The target was a bacterial HPr domain-containing protein, and the binder was a nanobody. The site spanned the target's N-terminal strand and its neighbor, a helix bearing acidic side chains, and the partly hydrophobic C-terminal tail.

Target sequence: MRKVNIKFRDVEQVRQFVNTIDKFDASFDLGSGKKVVDAKSILGVMALDLSGPLCLRYHSDDKEIEEKIAPFVYMEA

Starting nanobody: QLQLVESGGGLVQAGGSMRLSCAASRNIDDYIMGWHRQAPGKQRELVAKIYRSAPYYADSVKGRFTISRDNTKNTVYLQMNSLKVEDTAVYYCAAVLFYGSKTYWGQGTQVTVSS

Structure prediction before any mutation:
Amino acid sequence: MRKVNIKFRDVEQVRQFVNTIDKFDASFDLGSGKKVVDAKSILGVMALDLSGPLCLRYHSDDKEIEEKIAPFVYMEA
Amino acid sequence: QLQLVESGGGLVQAGGSMRLSCAASRNIDDYIMGWHRQAPGKQRELVAKIYRSAPYYADSVKGRFTISRDNTKNTVYLQMNSLKVEDTAVYYCAAVLFYGSKTYWGQGTQVTVSS
Repeated sequence: MRKVNIKFRDVEQVRQFVNTIDKFDASFDLGSGKKVVDAKSILGVMALDLSGPLCLRYHSDDKEIEEKIAPFVYMEA
Repeated sequence: QLQLVESGGGLVQAGGSMRLSCAASRNIDDYIMGWHRQAPGKQRELVAKIYRSAPYYADSVKGRFTISRDNTKNTVYLQMNSLKVEDTAVYYCAAVLFYGSKTYWGQGTQVTVSS
């Protein structure tokens, strides 16, 4: 299982992220504290607290996933 | 521990070009490398980042700035063209492992664009 810290600047980034991961056959879970949703569900993602970093979890060894989601990886200030 | 050292900043006229460098103390192949900037009185903002060969740019710099890396030198570059006065800021190099949580920061290099 892979765990990645991600952050969205705005709703457009959420849309871009969901469209990006929808291309892959893996399952993606996105969490904020105790709340976990299907990351491929834009409505699910929008129900999370988006003000801070989120935890993305997925099972896949596909390196293309890393390259495509890298723009969303959180860099702590 | 990863140490990052920026260089290449200074004074440049509007419309000019400048290249920043960020030297890392160890191999950076697995890191997302980025440039952020902080203008006086503003929050630090992302300028560009690169993972392997895939770059990403803030809208304000697209088409003017280019991020690149030379893994044999453990160095990341920011080529800044068509500079504007609003690009004036302290530019910081940053690094995070893709699956990591700790971000490493450099000390920053000043870029001043004069009209």

Residues are numbered sequentially along each chain, not by an antibody scheme, and all mutations were in the binder. Every structure and binding outcome described here was computed rather than measured.

## Mutant 1: Y51F+T103D

Y51F+T103D was strongly disfavored by the calculation, leaving the starting design as the reference, the best design so far. F51 still contacted target E66 and A70 but lacked the hydroxyl that had hydrogen-bonded to E66. D103 gave up contacts with target M75 and E76 and placed a negative charge beside E76, which binder W105 also released. Both the lost bonds and repulsion probably contributed.

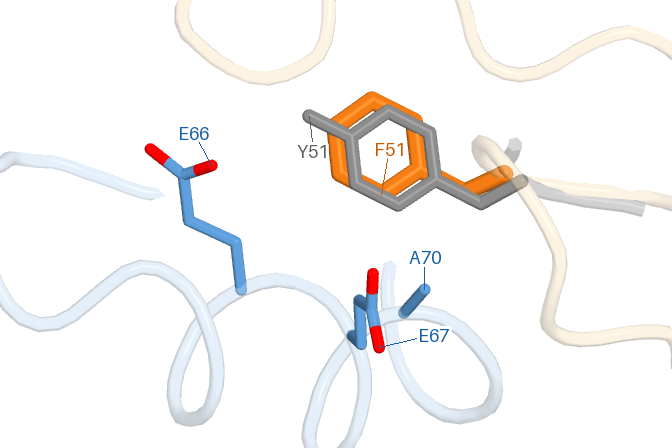
Y51F near target E66, E67 and A70, with the old side chain gray, the new one orange and target residues blue. Only one of the repeated predictions is pictured each time, with dashes for its possible hydrogen bonds; some don't hold up in repeat predictions, and the text doesn't count them.

## Mutant 2: A94S+Y99H

With A94S+Y99H, predicted affinity fell. Position 94 only grazed target M75 before and after. The smaller H99 kept contact with target R2 and E66 and bonded to the K3 backbone, but lost the tyrosine's packing against V4 and E66 and its hydrogen bond to Y58, the likelier cost.

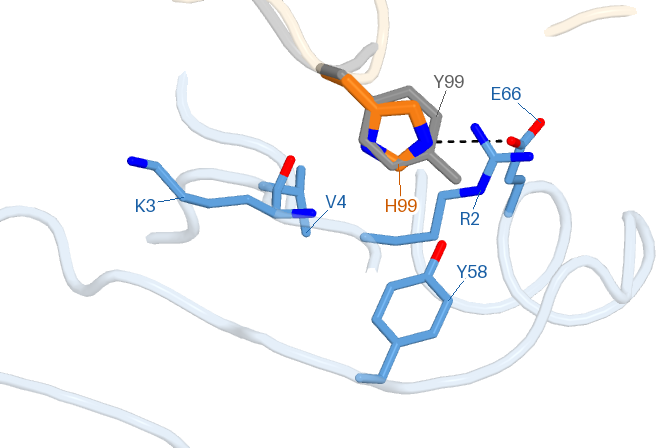
Y99H among target R2, K3, V4, Y58 and E66.

## Mutant 3: R52F+V96M

R52F+V96M was predicted to boost binding and became the reference. R52 had formed a salt bridge with target E66 but lay near the like-charged K63; F52 instead rested against target R2 and E66. M96 reached target Y74 as well as M75. The binder shifted, its Y51 exchanging the E66 hydrogen bond and A70 contact for target V4. Relieved repulsion and added nonpolar contact may have outweighed the lost salt bridge.

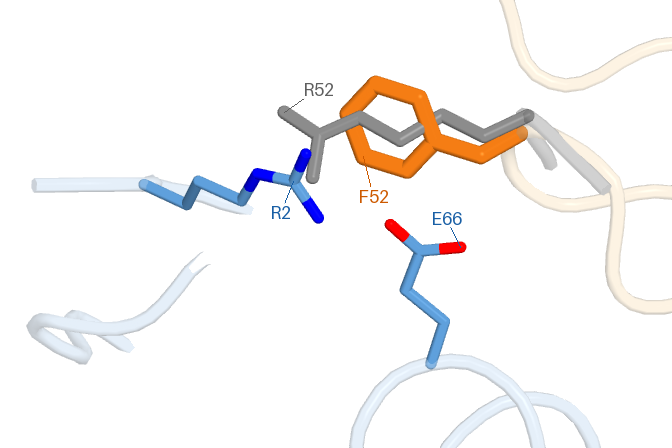
R52F beside target R2 and E66, with the old binder superimposed on the new pose.

## Mutant 4: I32V+Y99E

The calculation favored I32V+Y99E, and both mutations were carried forward. The shorter V32 preserved contact with target V73 and M75. Y99, which by now lay against target K3, N5 and C55, gave way to a glutamate that touched K3 and formed a backbone hydrogen bond with N5. An acid plausibly suited this lysine-bearing strand, although neither mutation was tested alone.

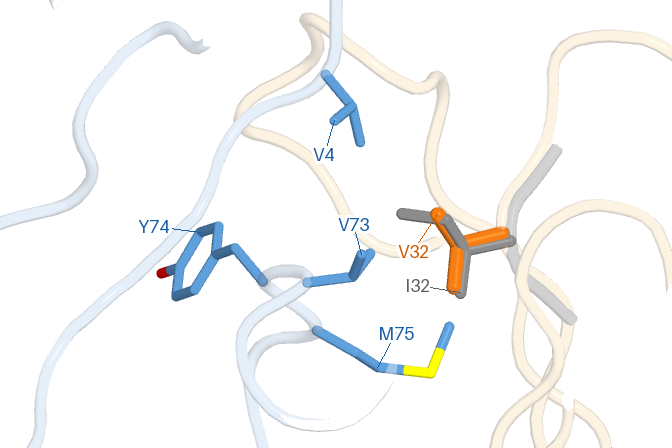
I32V near target V4, V73, Y74 and M75.

## Mutant 5: V32F+Y56F

V32F+Y56F sharply lowered predicted affinity. Both phenylalanines kept the earlier contacts and added target A70, but the binder moved. Its Y51 left target V4, I69 and Y58 and returned to its starting contacts with E66 and A70. The bulk of F32 may have forced this rearrangement.

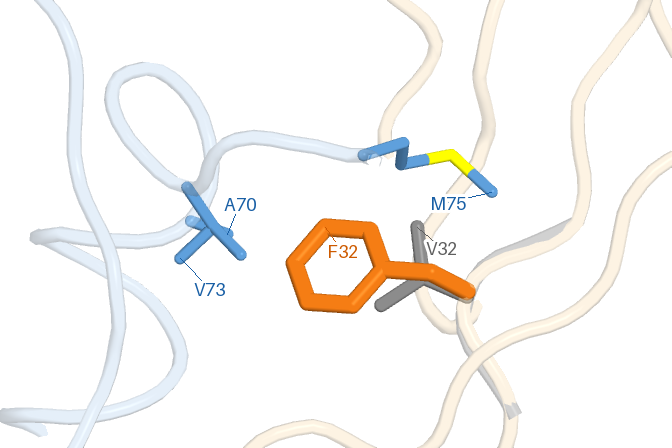
V32F near target A70, V73 and M75, with the old binder superimposed on the new pose.

## Mutant 6: K49M+Y51K+G100Y

K49M+Y51K+G100Y was predicted to diminish binding greatly, and no reliable complex emerged. In the reference, K49 hydrogen-bonded to the backbone of target P71 and V73, which a methionine side chain cannot do. Y51 nestled among target V4, E66, I69 and V73, and the G100 backbone bonded to target N5. Disturbing any of these could have been responsible.

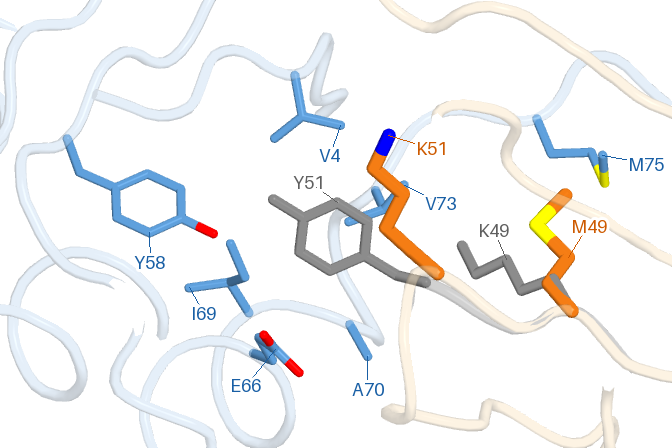
K49M+Y51K overlaid on the reference pose, near target V4, Y58, I69, V73 and M75.

## Mutant 7: L97D+T103Q

L97D+T103Q left predicted affinity essentially unchanged and was not retained. Neither residue at 97 engaged the target consistently. Q103 replaced threonine's hydrogen bond to target E76 with one to its backbone and packed against M75 and E76. Binder E99 gained a salt bridge with target K3, but F98 lost its hold on target V4 and N5, perhaps offsetting the gains.

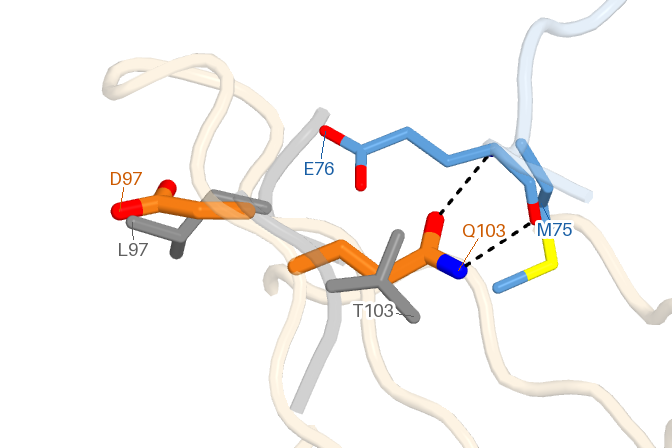
L97D+T103Q with target M75 and E76.

## Mutant 8: Y51F+F98V+E99D

For Y51F+F98V+E99D, predicted affinity fell steeply. F51 kept the tyrosine's packing but could not bond to target Y58. V98 maintained backbone pairing with target N5 but no longer reached V4, while D99 reproduced the glutamate's contacts. The missing hydroxyl at 51 and missing ring at 98 were therefore the likelier causes.

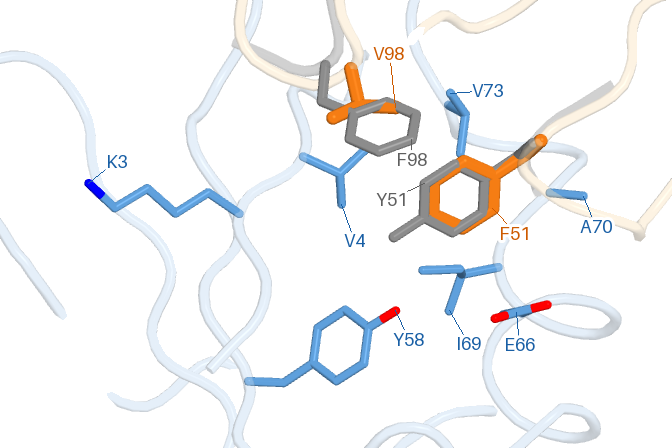
Y51F+F98V among target V4, Y58, E66, I69 and V73.

## Mutant 9: A54D+Y56W+F98M

A54D+Y56W+F98M was heavily disfavored by the calculation, and the binder could not be placed with confidence. A54 had lain against target E66 and E67, where aspartate would probably be repelled. The other mutations may have disturbed the packing of Y56 against target P71 and of F98 against target V4.

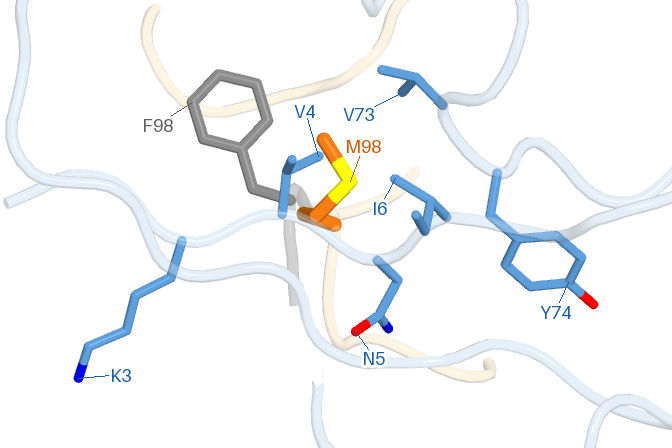
F98M overlaid on the reference pose, near target V4, N5 and V73.

## Mutant 10: M96V+S101V+T103Q

Predicted affinity rose with M96V+S101V+T103Q, which became the reference. V96 retained contact with target Y74 and M75. Whereas S101 had only brushed target E76, V101 packed against target P53 and Y74. Q103 again engaged target M75 and E76, and binder L46 also reached M75. The new hydrophobic contact at 101 plausibly helped, though its effect was not isolated.

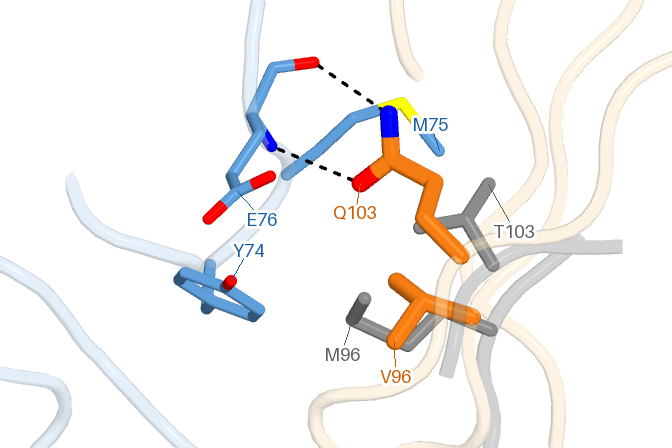
M96V+T103Q beside target Y74, M75 and E76.

## Mutant 11: Y51R+Y56K

Y51R+Y56K was predicted to diminish binding severely and gave no dependable pose. Flexible, charged side chains replaced rings that had covered target V4, I69 and V73 (Y51) and P71 (Y56). Despite the nearby target E66, these nonpolar surfaces appeared poorly suited to positive charge.

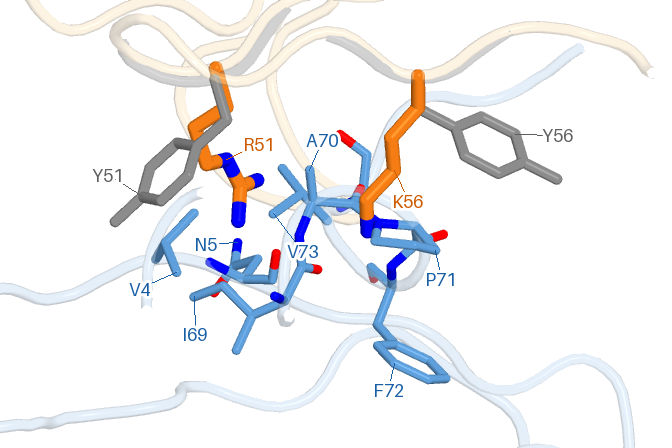
Y51R+Y56K overlaid on the reference pose, near target V4, I69, P71 and V73.

## Mutant 12: A54F+F98M+G100S

The calculation disfavored A54F+F98M+G100S. F54 added target K63 to the existing E66 and E67 contacts, and M98 and S100 preserved their predecessors' interactions with target V4 and N5. Binder E99 lost its backbone hydrogen bond to N5, but the contacts otherwise offered little explanation.

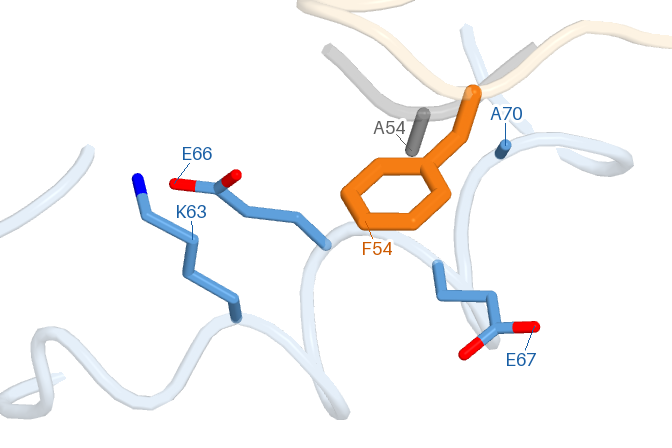
A54F beside target K63, E66, E67 and A70.

## Mutant 13: S53Q+A54W+V96F

S53Q+A54W+V96F caused a large fall in predicted affinity, with no trustworthy structure to inspect. S53 had skimmed target K63 and E66, A54 had sat against that same helix, and V96 had contacted target Y74 and M75. All three replacements were larger, suggesting crowding.

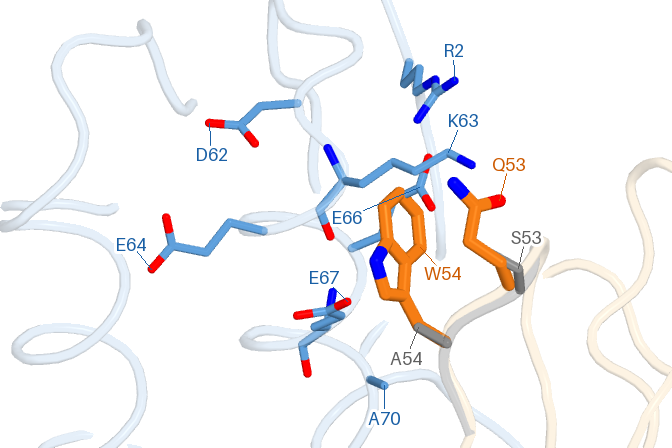
S53Q+A54W overlaid on the reference pose, near target K63, E66 and E67.

## Mutant 14: M33K+K49I+E99A

M33K+K49I+E99A was strongly disfavored by the calculation. Position 33 stayed marginal to target M75. I49 still touched target P71 but lost lysine's hydrogen bonds to the P71 and V73 backbone, while A99 lost the bond to target N5 and scarcely reached K3. Probably for want of these anchors, the binder shifted, and its H36 and L46 lost contacts with the target's tail.

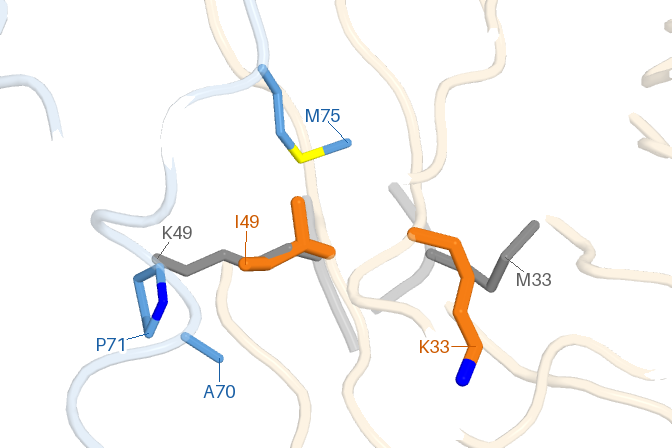
M33K+K49I near target A70, P71 and M75, with the old binder superimposed on the new pose.

## Mutant 15: F98L+V101Y+Q103T

F98L+V101Y+Q103T was about neutral in the calculation, so the reference stood. L98 preserved the contacts with target V4 and N5, suggesting that an aromatic ring was dispensable there. Y101 kept target P53 but lost Y74, and T103 kept target E76 but lost M75. New E76 contacts, a salt bridge from binder R44 and packing from W105, may have compensated.

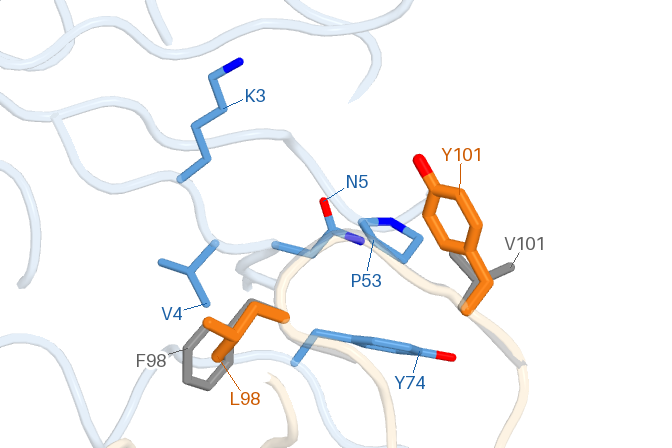
F98L+V101Y near target V4, N5, P53 and Y74.

## Mutant 16: F52Q+A54N+A94I

With F52Q+A54N+A94I, predicted affinity dropped sharply. Q52 left target R2 and E66 for E67, and N54 traded packing for a hydrogen bond to the E67 backbone. I94 still contacted target M75, but the binder moved and its H36 and L46 lost that residue. Poorer helix packing or crowding near M75 could account for the result.

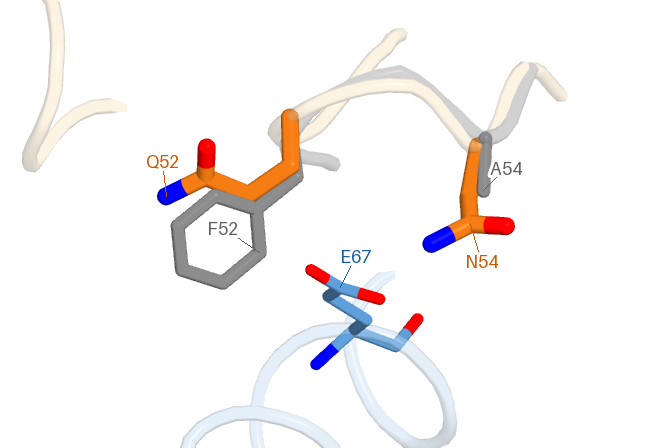
F52Q+A54N near target E67, with the old binder superimposed on the new pose.

## Best design and target preferences

The best design was mutant 10, which carried I32V+R52F+Y99E+S101V+T103Q relative to the start. It was predicted to bind far better than the starting nanobody, with a confidently modelled interface.

Final sequence: QLQLVESGGGLVQAGGSMRLSCAASRNIDDYVMGWHRQAPGKQRELVAKIYFSAPYYADSVKGRFTISRDNTKNTVYLQMNSLKVEDTAVYYCAAVLFEGVKQYWGQGTQVTVSS

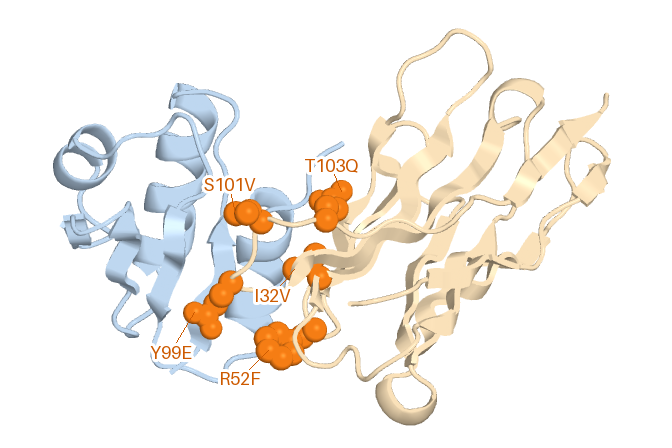
The final complex, with the target pale blue, the binder pale orange and side chains that differ from the start as orange spheres.

Because mutations were always combined, preferences at single positions remained inferences. In the binder's CDR2, the predictions favored lysine at 49 to bond to the target backbone, and tyrosine at 51 to cover target V4, I69 and V73 while bonding to Y58. Aromatic residues at 52 and 56 and a small one at 54 completed this face.

In CDR3, they favored backbone hydrogen bonds from positions 98–100 to target N5, with phenylalanine or leucine at 98, glutamate at 99 and valine at 101. The target's tail was best matched by compact nonpolar side chains at binder positions 32, 94 and 96, supported by framework H36 and L46, and by a neutral polar residue at 103.

The predictions disfavored combinations that placed acids beside target E66, E67 or E76 through binder positions 54 or 103, put large rings at 32, 54 or 96, or replaced binder K49 or Y51.